# A helical minibinder against an archaeal DUF1854 protein

The target is a DUF1854 domain-containing protein from an unclassified member of Candidatus Bathyarchaeota. The sequence used here may be a single domain of it.

Target sequence: MTLKTFIEKLNIVRPEEISICLDEEKNVLFLRYKNTLYQDVVPERPFPISYPEFVILKDSKGDDICSIKDIRKLDDKSRASLEKLLDTLYFIPKILKIIRLEATGDRFEWETETERGKRTFTTRGRRSILFLGNKMVITDTDDNLYQVEDIGALDEKSRKIIQSTF

Starting binder, 86 residues: MSLDERNGEGIKREIERAKGKAPVKTLISMLKGLYSVVEGLAERAEEEEDEERKEELERIAEELAELYEEWLEEVEEEEAEEERRR

Folding the sequences together gives this model.
Amino acid sequence: MTLKTFIEKLNIVRPEEISICLDEEKNVLFLRYKNTLYQDVVPERPFPISYPEFVILKDSKGDDICSIKDIRKLDDKSRASLEKLLDTLYFIPKILKIIRLEATGDRFEWETETERGKRTFTTRGRRSILFLGNKMVITDTDDNLYQVEDIGALDEKSRKIIQSTF
Amino acid sequence: MSLDERNGEGIKREIERAKGKAPVKTLISMLKGLYSVVEGLAERAEEEEDEERKEELERIAEELAELYEEWLEEVEEEEAEEERRR
Repeated sequence: MTLKTFIEKLNIVRPEEISICLDEEKNVLFLRYKNTLYQDVVPERPFPISYPEFVILKDSKGDDICSIKDIRKLDDKSRASLEKLLDTLYFIPKILKIIRLEATGDRFEWETETERGKRTFTTRGRRSILFLGNKMVITDTDDNLYQVEDIGALDEKSRKIIQSTF
Repeated sequence: MSLDERNGEGIKREIERAKGKAPVKTLISMLKGLYSVVEGLAERAEEEEDEERKEELERIAEELAELYEEWLEEVEEEEAEEERRR
């Protein structure tokens, strides 16, 4: 039946079965898995917001090699190599301070300070904002993503703006 | 409360955001991630001897596999059409 075939194609590996290092010249990965060295490996992070620890490793043709249930369980060298490339591919700017947040109808206008400088943007509706514990992820009307990595670490003004708005 | 429960709403929203924009191959990769979450929850239910919860999660896993097969067929049809157009 389809479930057994699906599990086989998913190929979730145990973290001790693989070793990963970064090919800094090409910005792809070397992967050692089952006595084979794969070159030109590219990671995919299907849920960069809600399940970022799940990663699929793909060969140069884009075919899946294996899946990692939780990259945090990899040995330190493999995790560091993988995260360095993933941070480049799946960058979401961090909001450091909320300067102003105004509601007009179903729209919110944001003025923020981010790690990449000042950003002003519009979001539509409360569904454009996702709360994941103390983390916040915001999608603007142009489909750009922003994050508050830890609401509790924000300055008092920013925290009050969030509390009074949401 | 578990981290997976909070991730469930976020996972659903990410899938909804991807539908209509992302290629079907990306949606297939998302199904693989969903299965990984469901498998972890089923393992926890088994450790807690919660048979009812485990059976529910196993049914959800079967539904994901069925959806995977459906979407894989769609990808194969799209690739065949693109080859005919070149």

The site centres on a target loop carrying P46, F47, I49, S50 and Y51. It extends to a helix bearing F6, I7 and L10, and to a region that includes R127, L130 and D143. At the start, binder helix 1 meets the loop and the R127 region, helix 2 spans the loop and the target helix, and helix 3 rests on that helix.

All structures and outcomes here are computed by a predictive model, not measured in an assay. Each variant is compared with the parent sequence, the best design up to that point.

## 1. R13->W + R17->V + M30->Y

With R13->W + R17->V + M30->Y, predicted binding is greatly reduced. In the parent sequence, R13 hydrogen-bonds to the backbone of target R127 and I129, R17 forms a salt bridge with target D143, and M30 lies against target F47. The variant cannot be placed reliably, so its contacts are unknown. Losing the arginines' polar bonds is a plausible cost, but no single edit can be blamed.

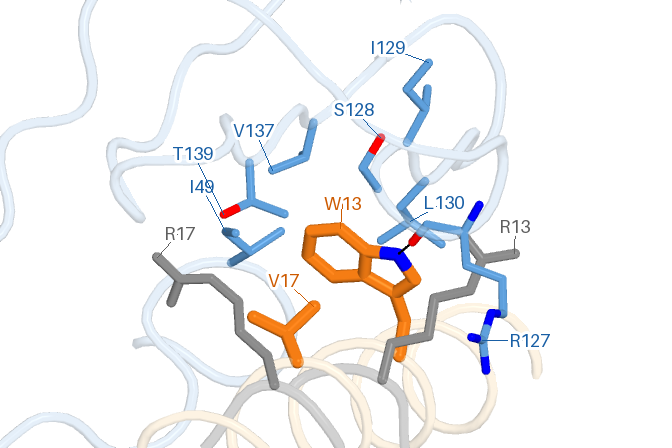
Binder edits R13->W + R17->V near target R127, I129 and L130, with old side chains gray, new ones orange and target residues blue. Each close-up shows one of several predicted models, with close polar atoms joined by dashes; the text follows the consensus of the predictions, so the two can differ.

## 2. G10->H + I15->V + E66->L

The variant G10->H + I15->V + E66->L ranks far lower. Binder G10 grazes target S50 and L130, I15 rests on target F47, and E66 has no lasting partner. No dependable complex emerges for the variant. Histidine may crowd the space by the loop, or valine may cover F47 less well, though neither effect is isolated.

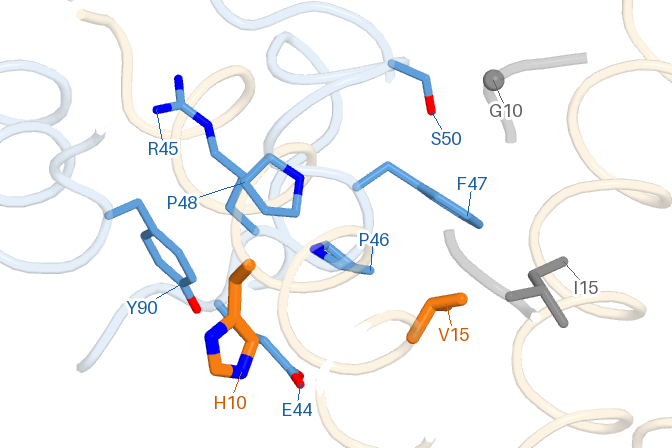
Binder edits G10->H + I15->V, laid onto the parent pose, near target P46, F47 and S50.

## 3. R13->K + S29->A + K32->R

The combination R13->K + S29->A + K32->R is predicted to bind much worse, and its placement is uncertain. It alters the side chain that bonds to the backbone of target R127 and I129, and removes the S29 hydroxyl that bonds to target E44. It also replaces K32, which lies across target L10, F54 and I56 and pairs with D64. Net charge is preserved, which suggests that shape and hydrogen-bond geometry matter somewhere among these positions.

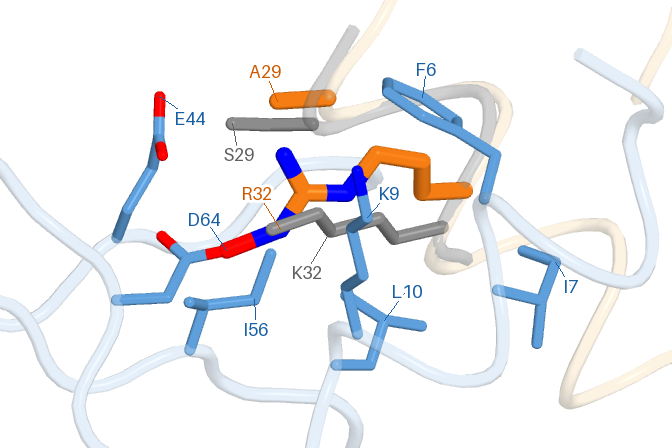
Binder edits S29->A + K32->R beside target L10, E44, I56 and D64.

## 4. Y68->P

Y68->P leaves predicted binding essentially unchanged, and the parent sequence stays. The helix 3 tyrosine touches target F6 and K9, whereas proline touches target L3. Binder A65 loses its contacts with the target helix, but L31 and K32 pick up target F6, and M30 gains target P46. Proline usually disturbs a helix, so these gains may be offsetting a cost.

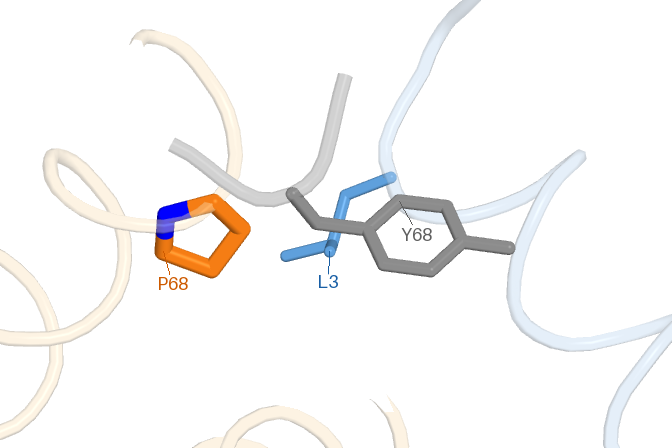
Binder edit Y68->P near target L3, with the old binder laid onto the new pose.

## 5. R13->F + E14->L

Predicted binding is sharply reduced by R13->F + E14->L. Binder E14 sits against target F47 and I49, and hydrogen-bonds to the backbone of I49 and S50 and to the S50 side chain. Neither new side chain can reproduce the hydrogen bonds of the old one. The variant yields no trustworthy structure, but stranding the target's polar groups is a reasonable explanation.

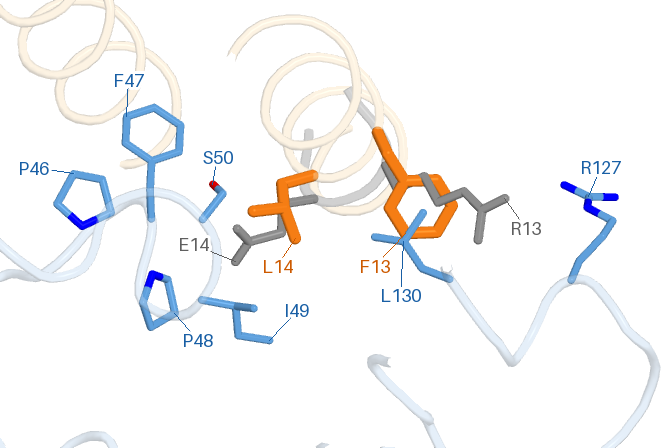
Binder edits R13->F + E14->L with target F47, I49, S50, R127 and L130.

## 6. E14->T + L34->I + L72->Y

Together, E14->T + L34->I + L72->Y rank far below the parent sequence. Binder L34 and L72 only brush target F47 and K9, respectively, while E14 is closely engaged with the loop. Threonine may be too short to make the glutamate's bonds. With the edits combined and the binding mode unresolved, that remains an inference.

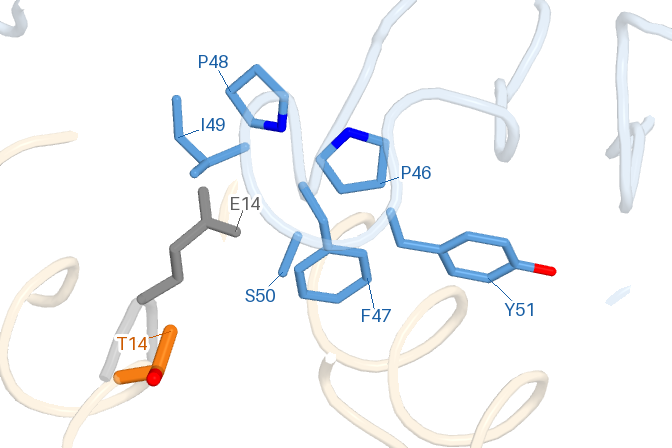
Binder edit E14->T beside the target loop from P46 to Y51.

## 7. M30->F + E66->L

A binder carrying M30->F + E66->L is predicted to bind far worse and has no reliable placement. The flexible M30 fits against target F47, where a rigid ring may not. Binder E66 makes no steady contact, although removing its charge could act indirectly. Both aromatic replacements of M30 and both appearances of E66->L come with other edits, so the cause stays open.

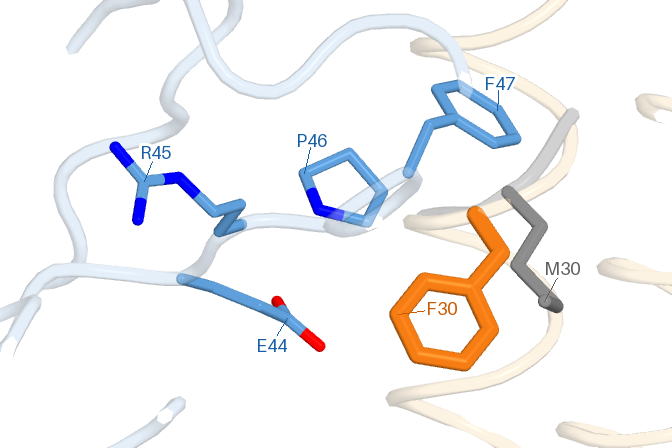
Binder edit M30->F near target E44, R45, P46 and F47.

## 8. N7->D

N7->D ranks about level with the parent sequence and is not kept. Asparagine hydrogen-bonds to the backbone of target S50, while aspartate only skims target L132. The bond from the backbone of binder I11 to S50 also disappears. These particular bonds appear to be dispensable.

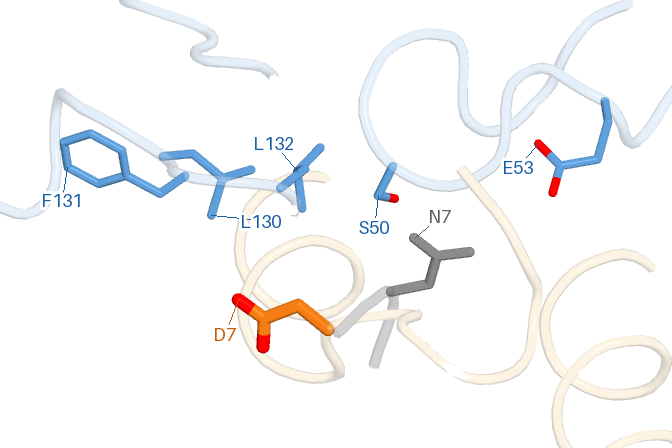
Binder edit N7->D with target S50, L130, F131 and L132.

## 9. Y35->F

With Y35->F, predicted binding is improved, and the edit enters the parent sequence. This helix 2 ring keeps its contacts with target F6, I7 and L10 and adds target L3. Only a hydroxyl is removed. The likely benefit is that a nonpolar patch no longer has to accommodate a group that prefers water or a hydrogen-bond partner.

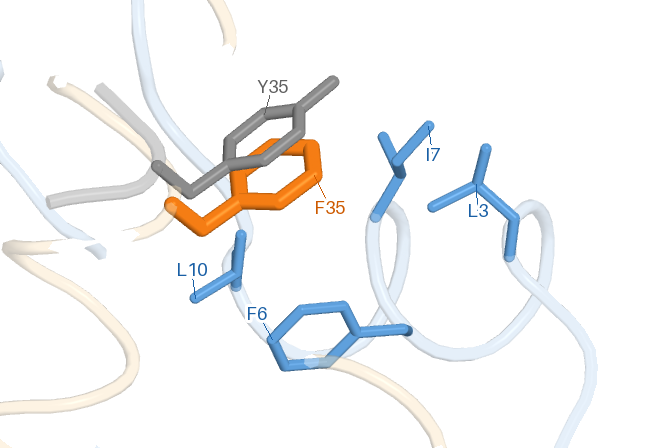
Binder edit Y35->F among target L3, F6, I7 and L10.

## 10. L34->E + E69->Y

The pair L34->E + E69->Y ranks much lower. In the parent sequence, L34 lies at the edge of target F47, and E69 touches target M1 and hydrogen-bonds to its backbone. The new contacts cannot be read with confidence. A carboxylate beside the F47 ring may be unfavorable, and the change at position 69 may also contribute.

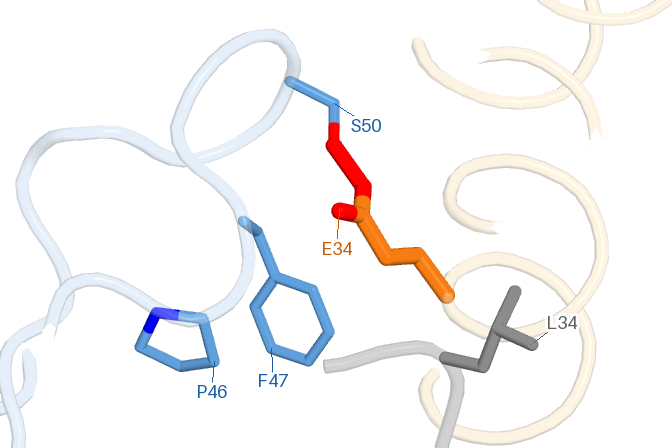
Binder edit L34->E near target P46, F47 and S50.

## 11. T26->H + E79->L

The variant T26->H + E79->L is predicted to bind better, and both edits are carried forward. On helix 2, threonine scarcely reaches target E44, whereas histidine hydrogen-bonds to it. On helix 3, a glutamate with no steady partner becomes a leucine resting on target L3.

The binder also shifts. Its G10 backbone gains a bond to target S50, and I28 meets target L3 and I7. Binder S29, K32 and F35 give up their packing against target P46, F54 and L3, respectively. The benefit could come from the longer polar reach, the added nonpolar contact or the new seating.

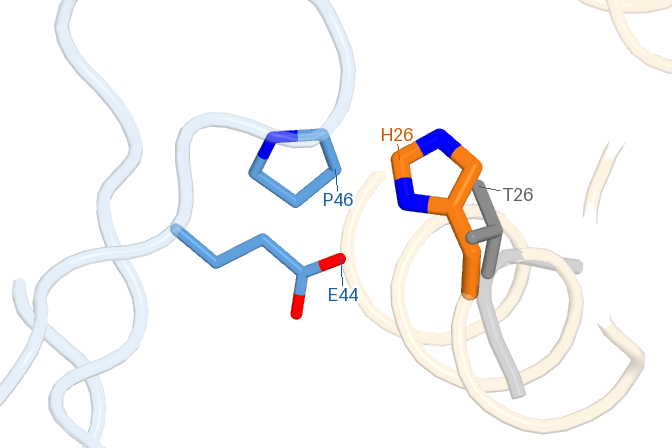
Binder edit T26->H with target E44 and P46.

## 12. R6->Q + N7->I + R17->K

R6->Q + N7->I + R17->K ranks higher and becomes the parent sequence. Where arginine only grazes target F131 and L132, glutamine settles against both and hydrogen-bonds to the backbone of target G133. Binder L3 also gains contact with L132. Position 7 touches target S50 and L132 lightly both before and after.

K17 loses the arginine's bonds to target D143 and its contact with L145. Binder K21 loses its salt bridge to D143, and R13 its contact with target L130. The closer fit around L132 plausibly outweighs these losses, although the edits are not tested separately.

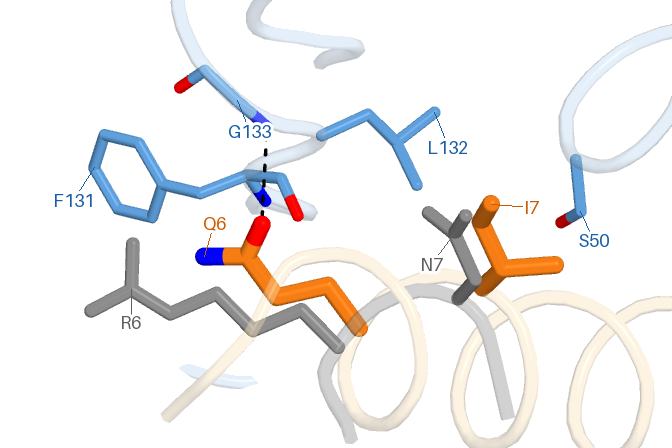
Binder edits R6->Q + N7->I beside target S50, F131, L132 and G133.

## 13. E14->K + L72->I

After E14->K + L72->I, predicted binding is greatly reduced, with no credible pose. Lysine reverses the charge at position 14 and cannot accept hydrogen bonds from target I49 and S50. Binder L72 now lies against target L3 and K4, so its replacement may matter too. Every variant that replaces E14 fares badly, which fits a need for glutamate without isolating it.

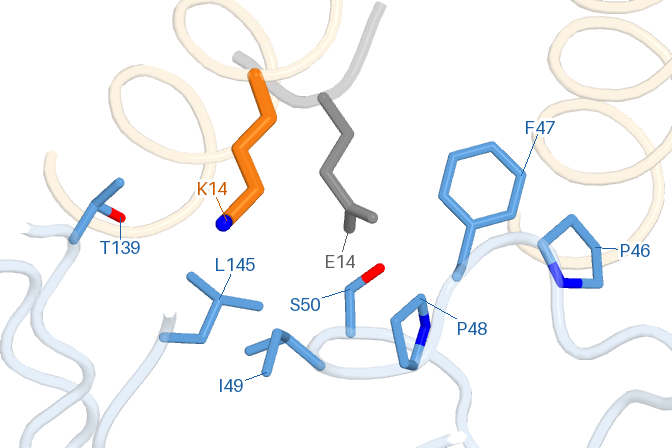
Binder edit E14->K near target F47, I49, S50 and L145.

## 14. K32->N

K32->N alone is predicted to bind far worse. The lysine runs along target F6, I7, L10 and I56 and ends in a salt bridge with target D64. Asparagine is short and neutral, so it probably supplies neither the packing nor the charge pairing, although the variant's structure is too uncertain to confirm this.

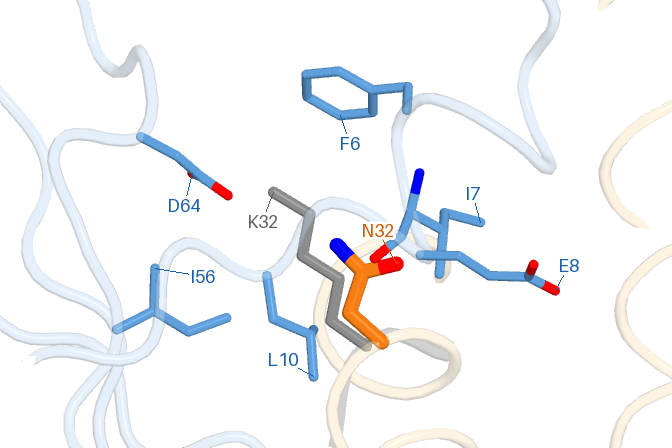
Binder edit K32->N, laid onto the parent pose, with target F6, I7, L10, I56 and D64.

## 15. L34->R

The single edit L34->R ranks far lower and leaves the binder without a convincing placement. In the current parent sequence, L34 sits against target F47. Both charged replacements tried here, glutamate in combination and arginine alone, accompany large losses. This suggests that the position needs nonpolar character, either to cover F47 or to support the binder's own fold.

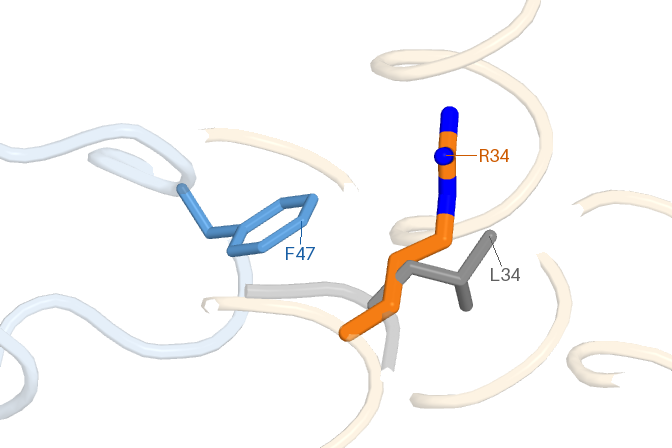
Binder edit L34->R beside target F47.

## The resulting design

The best design is variant 12, which carries R6->Q + N7->I + R17->K + T26->H + Y35->F + E79->L. It ranks far higher than the start, and its interface is predicted with confidence.

Final sequence: MSLDEQIGEGIKREIEKAKGKAPVKHLISMLKGLFSVVEGLAERAEEEEDEERKEELERIAEELAELYEEWLEEVEEELAEEERRR

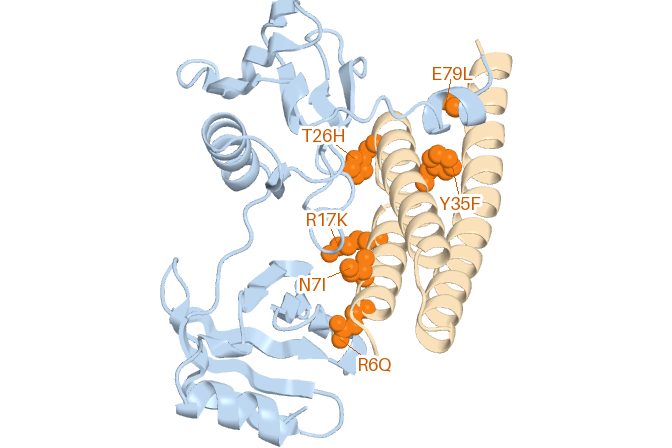
The final complex, with the target pale blue, the binder pale orange and side chains that differ from the start as orange spheres.

## What this target wants from a binder

At the central loop, the predictions favor nonpolar cover for target F47, supplied by binder I11, I15, M30 and L34. Next to it they favor a glutamate at position 14 that bonds to target I49 and S50. The best design also keeps G10 close to S50, and R13 bonded to the backbone of target R127 and I129. Apart from L34, the evidence for these positions comes from combined edits or contacts alone.

Along the target helix, the predictions favor phenylalanine over tyrosine at binder position 35, and a long, positive lysine at 32 that crosses nonpolar surface to reach target D64. At the edges, the higher-ranking combinations bring binder H26 to target E44, L79 to target L3, and Q6 to target F131, L132 and G133.

The clearest things to avoid are a charge at binder position 34 and a short polar residue at 32. Replacing R13 or E14, or putting an aromatic ring at 30, also looks risky. Positions 7 and 68 appear more tolerant, and the salt bridges to target D143 can be lost in a design whose predicted binding is improved.